# Mutating a minibinder against a LAGLIDADG homing endonuclease

The target, a LAGLIDADG family homing endonuclease from Bacillaceae: MNIHGLTPNKSRTVESPYVPEEYMHHFIRGYFDGDGSINYEKYVVTFVGGSELFLNELMKVLEKQQFTPYLKVKKSHYRLFITGRKSIQIFANWIYKDKTLFLQRKFNEFNKEKSPFDELEDRALKLTKEAVLERRKIFLKLLKVNGCVKLTSEIIGISPYTYKTWLKKDRIFEQEFNSILTSDTKVLTHK

The starting binder: SSARKEEVLRKVRRMRREAQRLAAEVRASGGMSSSAKIKELTEALMLLHMAMQILRDYLKTPADADVRLVFRIAKDVKEEKDQLKRELKALR

Structure prediction before any mutation:
Amino acid sequence: MNIHGLTPNKSRTVESPYVPEEYMHHFIRGYFDGDGSINYEKYVVTFVGGSELFLNELMKVLEKQQFTPYLKVKKSHYRLFITGRKSIQIFANWIYKDKTLFLQRKFNEFNKEKSPFDELEDRALKLTKEAVLERRKIFLKLLKVNGCVKLTSEIIGISPYTYKTWLKKDRIFEQEFNSILTSDTKVLTHK
Amino acid sequence: SSARKEEVLRKVRRMRREAQRLAAEVRASGGMSSSAKIKELTEALMLLHMAMQILRDYLKTPADADVRLVFRIAKDVKEEKDQLKRELKALR
């Protein structure tokens, strides 16, 4: 197993080594312990590196594990983020599976979460403007095929009342929502 | 686009089967502690949470035609998540 990701001063030309899938979480934990951070209060996991090539490979690994990381380019380095209360707990569950060596201070930061995973809100509490617009589009797609506001809200991960806020603040959403309602009496607005 | 749909469905199916396997193991266990049961059911719930994220990401594509199939699967995943949450609540 290669521990290449534990060195924060890697050359920008260094490519990631081959790591078998079943050991990938051990490799990522090692890199996270060296060049990562966890801020529980903001629900943010961060990776830092000087190699764009390496961080792009890291992004692909995280995306393969179904995380939605995003990359920021800084003047002299790169930062890769995983955000969200549930997402950071799923990340911790993955990287600490069968753990042997790990940095206790970062592990303890994840453990500041005292609520069980099943009691955490299903809803994303702090969506970017872009993420909200995408959820509005998905909402309308699903509403067209099922007619149920409550079920649609649950599937896309918003409160049963969030769509009312969208109706007030987004005229395009309002027009499309009303179009669906007037062309189909199956929209069951409940709550 | 058809290949992308099939890949998404394959991933979701695999994650659902693994979550079902973990839940079935807990239900069949005579000797598993409550803390072990909670751990296993929580892992199953995390899998279904991620499966739902995959389905939502797939629906973001503007040209996708199979919204009805994805809705049906997402509804089933939601019901499976709700069942796991009830089982977890009962263990606490």

All structures and outcomes here are computed, and none has experimental confirmation.

## Histidine 49 to serine

Problem: His49, in the binder's second helix, touches target Lys86, Ile90 and Phe117. Is the variant predicted to bind less well than the starting design?

Solution: No, about as well, so the start remains the running best. Serine reaches only Phe117, suggesting the ring is dispensable.

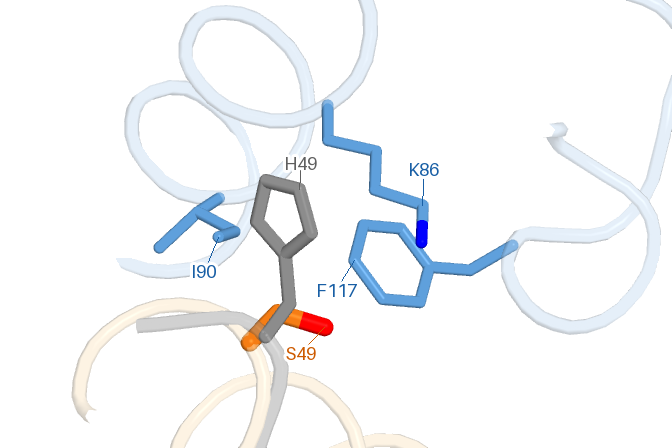
Histidine 49 (gray) to serine (orange), with target Lys86, Ile90 and Phe117 (blue). These views use one predicted model apiece and draw its polar contacts as dashes; a bond that most other predictions lack is treated as absent in the text.

## Leucine 88 to tyrosine

Problem: Leu88, in the binder's third helix, rests against target Asp118. How does this mutation affect the modelled bound state?

Solution: It is essentially unaltered. Tyrosine meets target Pro116 instead, perhaps an even trade.

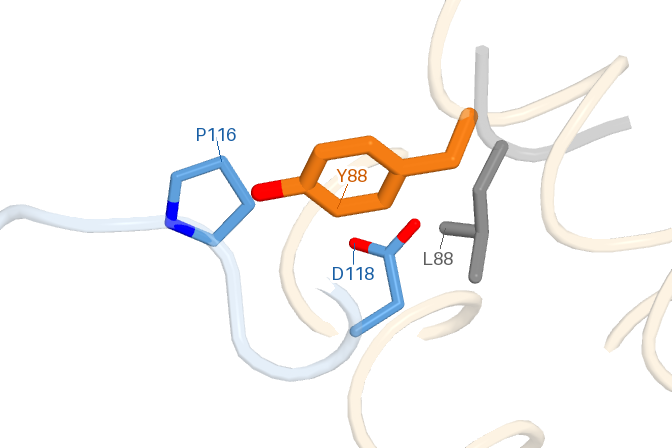
Leucine 88 to tyrosine, with target Pro116 and Asp118.

## Leucine 59 to tyrosine

Problem: Second-helix Leu59 contacts target Ile138 and Leu142, and its backbone hydrogen-bonds to target Lys141. Is the variant a stronger or weaker predicted binder than the running best?

Solution: A weaker one. Tyrosine keeps only Leu142, and binder Thr61 also loses its bond to Lys141. The ring probably fits this hydrophobic patch poorly.

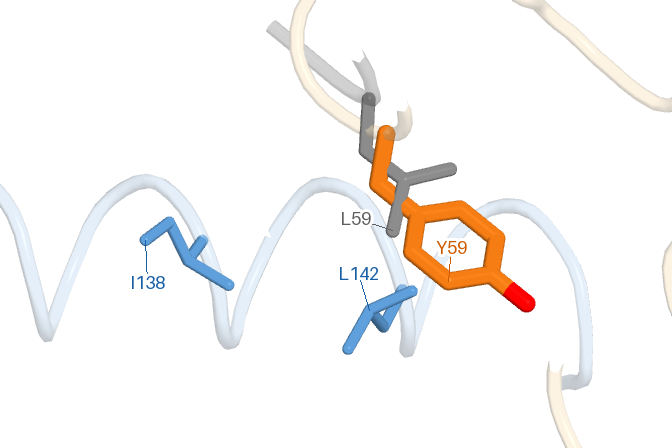
Leucine 59 to tyrosine, with target Ile138 and Leu142.

## Phenylalanine 71 to leucine

Problem: Third-helix Phe71 lies across target Leu142, Val145, Asn146, Leu151 and Ile155. Should we expect the variant to bind less well?

Solution: No, about as well. Leucine retains only Val145, so the ring's broad coverage seems unnecessary.

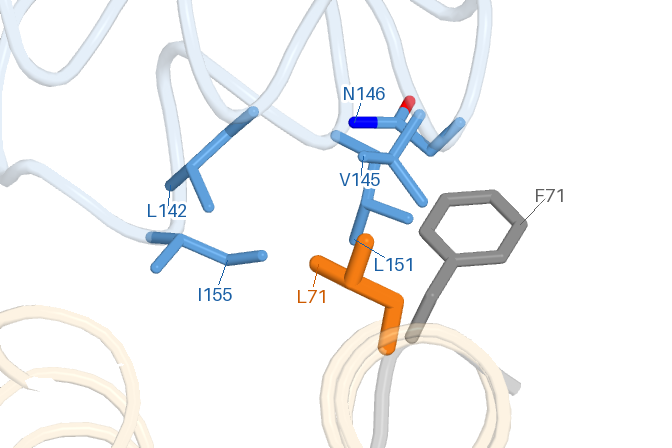
Phenylalanine 71 to leucine, with target Leu142, Val145, Asn146, Leu151 and Ile155.

## Lysine 11 to arginine and methionine 50 to glutamine

Problem: First-helix Lys11 grazes target Gln66, while second-helix Met50 touches Gln66 and target Ile90. What happens to the modelled bound state?

Solution: It is stabilised, and this variant becomes the running best. Arg11 hydrogen-bonds to Gln66 and the target's Glu63 backbone. Gln50 keeps methionine's contacts and bonds to the target's Gln65 backbone. Satisfying these polar groups plausibly helps, though neither mutation can be credited alone.

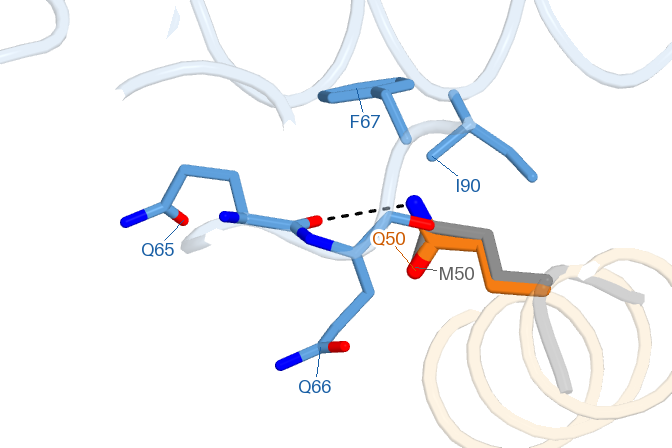
Methionine 50 to glutamine, with target Gln65, Gln66, Phe67 and Ile90.

## Methionine 46 to valine

Problem: Second-helix Met46 nestles against target Ile90, Asn93 and Phe117. Is the variant predicted to be a stronger or weaker binder?

Solution: A much weaker one. Valine keeps Ile90 and Phe117 but misses Asn93, probably lacking methionine's flexible reach.

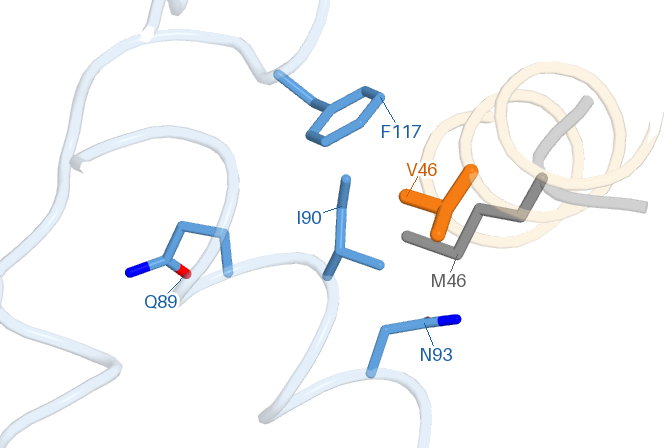
Methionine 46 to valine, with target Gln89, Ile90, Asn93 and Phe117.

## Phenylalanine 71 to proline

Problem: Binder Phe71 covers the target patch around Leu142, Val145 and Ile155. Is this variant predicted to bind less well?

Solution: No, about as well. Proline touches only target Leu142 and Asn146. Although it usually strains helices, the position appears forgiving.

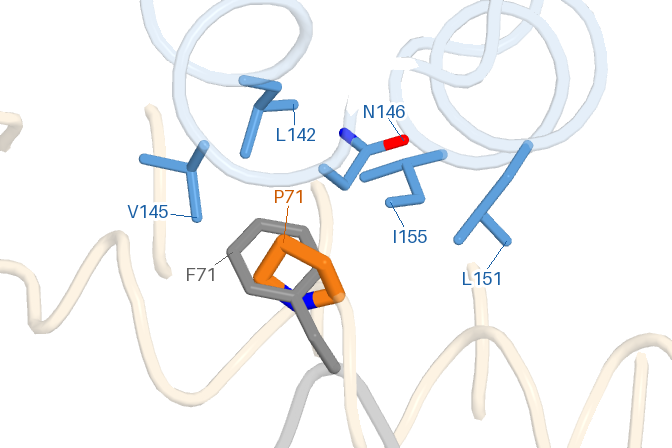
Phenylalanine 71 to proline, with target Leu142, Val145, Asn146, Leu151 and Ile155.

## Lysine 81 to isoleucine

Problem: Third-helix Lys81 forms a salt bridge with target Glu154 but sits near target Lys86. How does the modelled bound state respond?

Solution: It is essentially unaltered. Isoleucine makes no lasting contact, and losing both attraction and repulsion may cancel out.

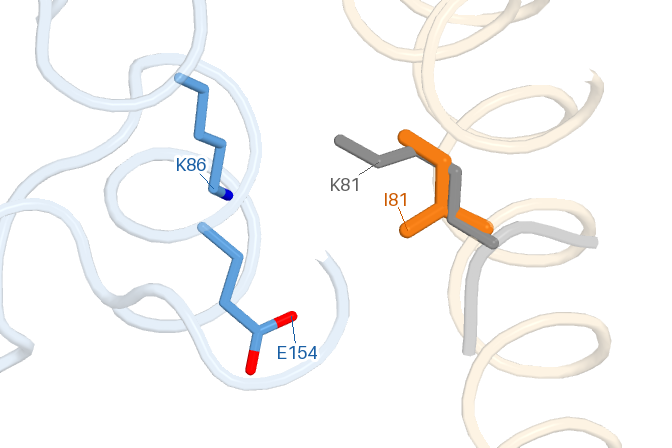
Lysine 81 to isoleucine, with target Lys86 and Glu154.

## Leucine 88 to isoleucine

Problem: Binder Leu88 leans on target Asp118. Is the variant a stronger or weaker predicted binder?

Solution: A stronger one, and it becomes the running best. Isoleucine also touches Asp118, so local contacts do not explain the gain. Elsewhere, binder Lys60 and Lys78 gain salt bridges to target Glu134 and Glu154, respectively.

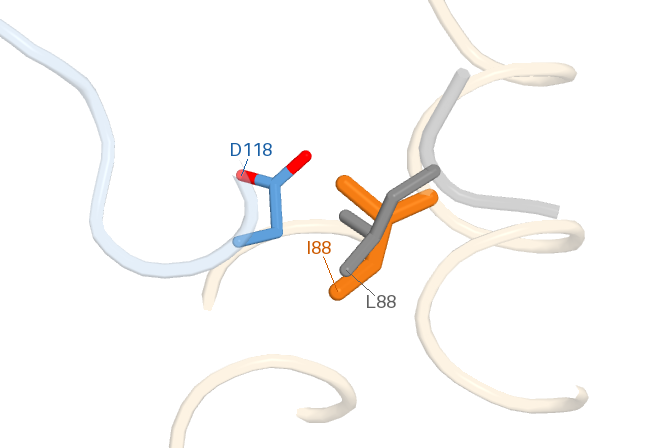
Leucine 88 to isoleucine, with target Asp118.

## Methionine 46 to tryptophan

Problem: Binder Met46 meets target Ile90, Asn93 and Phe117. Is the variant expected to bind less well?

Solution: Yes, far less well. The binder shifts, and tryptophan abandons Asn93 and Phe117 for target residues including Phe67, Ser87 and Asp122. Binder Arg11 loses its hydrogen bonds. The ring is probably too bulky for methionine's site.

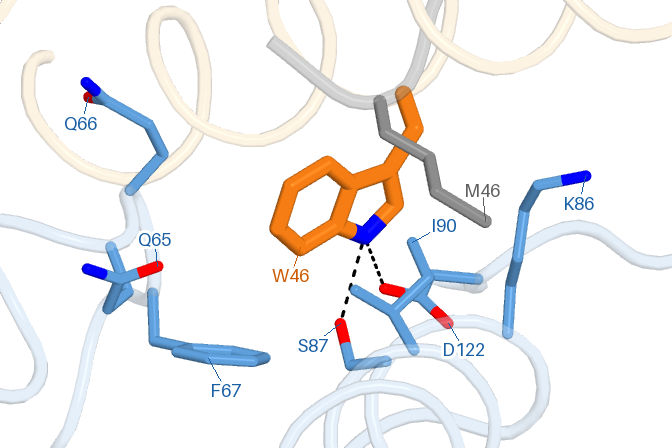
Methionine 46 to tryptophan, with target Gln65, Gln66, Phe67, Lys86, Ser87, Ile90 and Asp122.

## Isoleucine 54 to glutamate

Problem: Second-helix Ile54 sits against target Gln66. How would you characterise the predicted impact on the bound state?

Solution: It is destabilised. Glutamate hardly reaches Gln66, and binder Arg11 loses its hydrogen bonds. Nonpolar support may help organise this polar corner.

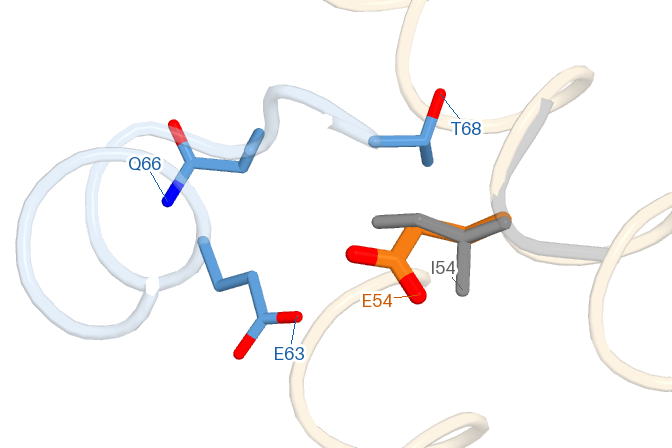
Isoleucine 54 to glutamate, with target Glu63, Gln66 and Thr68.

## Glutamate 43 to lysine and glutamine 50 to phenylalanine

Problem: In the binder's second helix, Glu43 hydrogen-bonds to target Asn93, and Gln50 to the target's Gln65 backbone. Is the variant a stronger or weaker predicted binder?

Solution: A much weaker one. Lys43 finds no stable partner, and Phe50 touches target Gln66, Phe67 and Ile90 without hydrogen bonding. Either lost bond could be responsible.

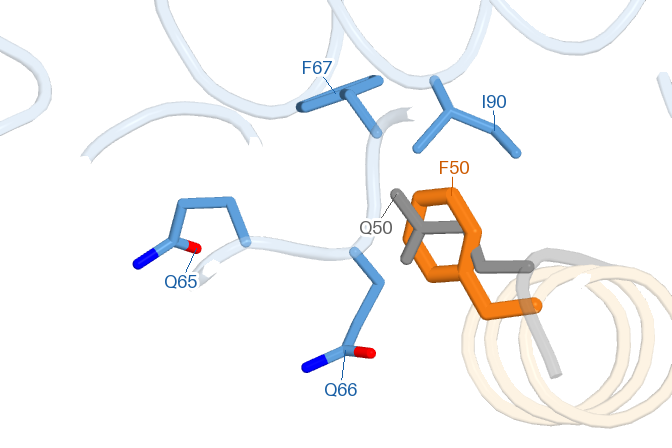
Glutamine 50 to phenylalanine, with target Gln65, Gln66, Phe67 and Ile90.

## Methionine 15 to alanine and arginine 92 to tyrosine

Problem: First-helix Met15 contacts target Gln66. The binder's terminal Arg92 touches target Pro116 and forms salt bridges with Asp118 and Glu119. Is the variant predicted to bind less well?

Solution: Yes, far less well. Ala15 scarcely meets Gln66, and Tyr92 only hydrogen-bonds to Asp118. Lost packing, lost charge or both may be the cause.

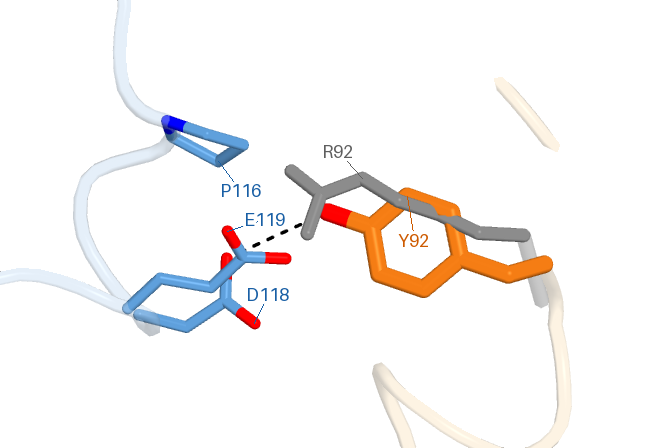
Arginine 92 to tyrosine, with target Pro116, Asp118 and Glu119.

## Glutamine 50 to methionine and arginine 92 to tyrosine

Problem: Binder Gln50 engages target Gln65, Gln66 and Ile90, while binder Arg92 pairs with target Asp118 and Glu119. How does the modelled bound state fare?

Solution: It is greatly destabilised. Met50 keeps only Ile90, and Tyr92 just brushes target Pro116. Tyr92 recurs from the previous trial, which casts suspicion on the lost charge without isolating it.

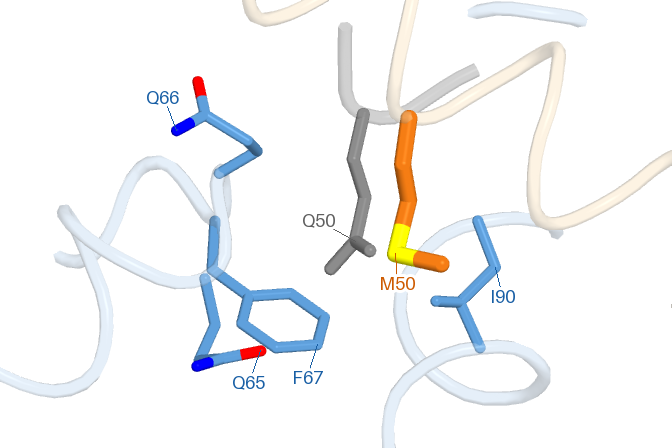
Glutamine 50 to methionine, with target Gln65, Gln66, Phe67 and Ile90.

## Arginine 56 to valine

Problem: Second-helix Arg56 touches target Ile156 and bonds to the target's Ile155 backbone, but lies near target Arg135. Is the variant a stronger or weaker predicted binder?

Solution: Neither; it is about equivalent. Valine contacts target Ile138, Ile155 and Ile156. Added packing and relief from repulsion may offset the lost bond.

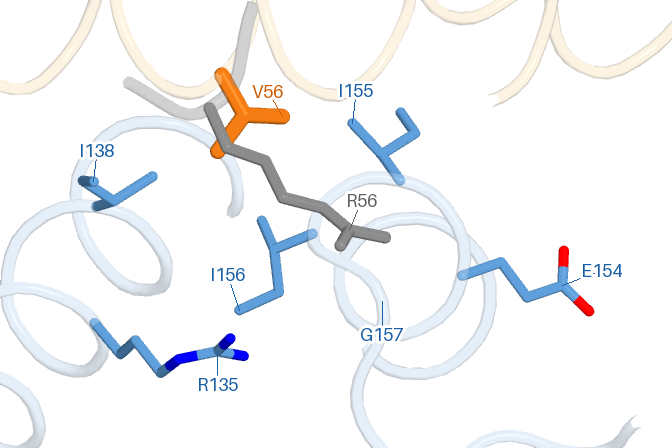
Arginine 56 to valine, with target Arg135, Ile138, Glu154, Ile155, Ile156 and Gly157.

## Lysine 85 to tyrosine

Problem: Third-helix Lys85 forms a salt bridge with target Asp122, close to target Lys86. Is the variant expected to bind less well?

Solution: Yes, less well. Tyrosine hydrogen-bonds to Lys86 and touches target Asp118, apparently too little to replace the salt bridge.

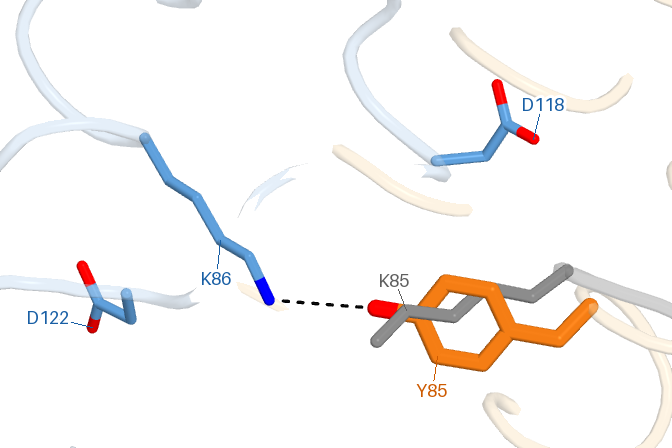
Lysine 85 to tyrosine, with target Lys86, Asp118 and Asp122.

## Methionine 52 to isoleucine

Problem: Second-helix Met52 only skims target Ile155. What does the mutation do to the modelled bound state?

Solution: It is essentially unaltered. Isoleucine's contact is just as faint, suggesting a peripheral position.

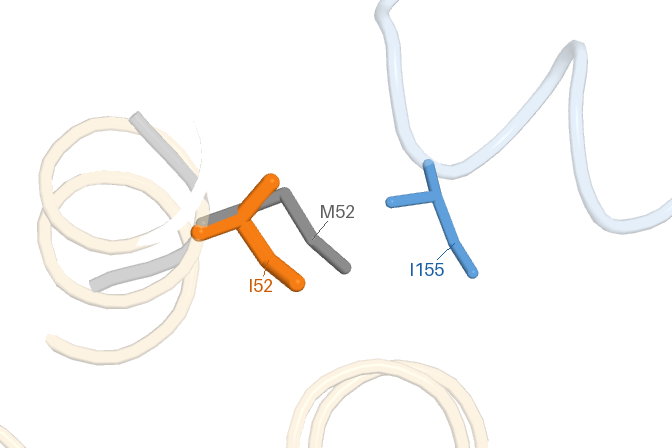
Methionine 52 to isoleucine, with target Ile155.

## Methionine 52 to leucine

Problem: Binder Met52 makes glancing contact with target Ile155. Is this variant a stronger or weaker predicted binder?

Solution: Neither; it is about equivalent. Leucine also hardly reaches Ile155, so these nonpolar side chains seem interchangeable here.

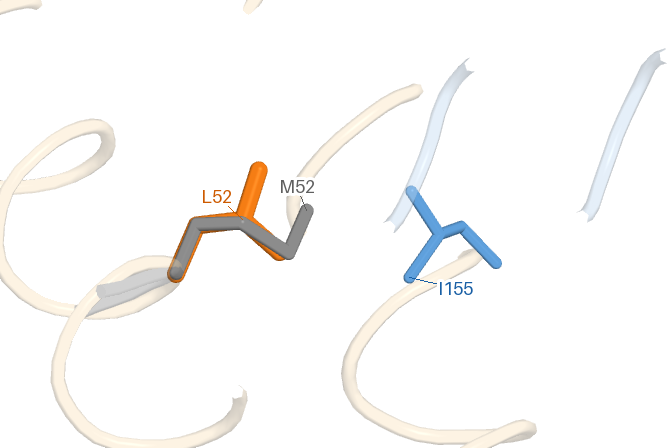
Methionine 52 to leucine, with target Ile155.

## What this target wants

The overall best carries lysine 11 to arginine, methionine 50 to glutamine and leucine 88 to isoleucine, and is predicted to bind far better than the start.

Its sequence: SSARKEEVLRRVRRMRREAQRLAAEVRASGGMSSSAKIKELTEALMLLHQAMQILRDYLKTPADADVRLVFRIAKDVKEEKDQLKREIKALR

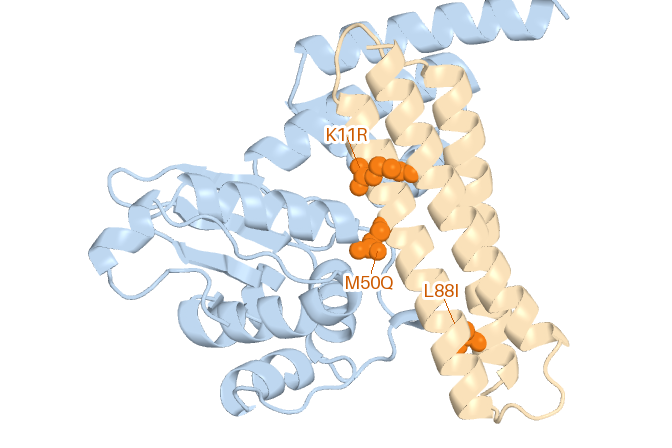
The final complex, with the target pale blue, the binder pale orange and the mutated side chains as orange spheres.

The predictions favor a long, flexible methionine at binder position 46, against target Ile90, Asn93 and Phe117, and leucine at 59, against target Ile138 and Leu142. Around target Gln66, they favor the hydrogen-bonding binder pair Arg11 and Gln50, supported by nonpolar Ile54. Along the target's acidic Asp118, Glu119 and Asp122, they favor binder Ile88, positive Lys85 and probably Arg92, although that last position is never tested alone.

Binder positions 49, 52, 56, 71 and 81 tolerate the replacements tried, with no predicted gain. The predictions argue against shortening or enlarging the side chain at 46, placing tyrosine at 59 or 85, and putting a negative charge at 54.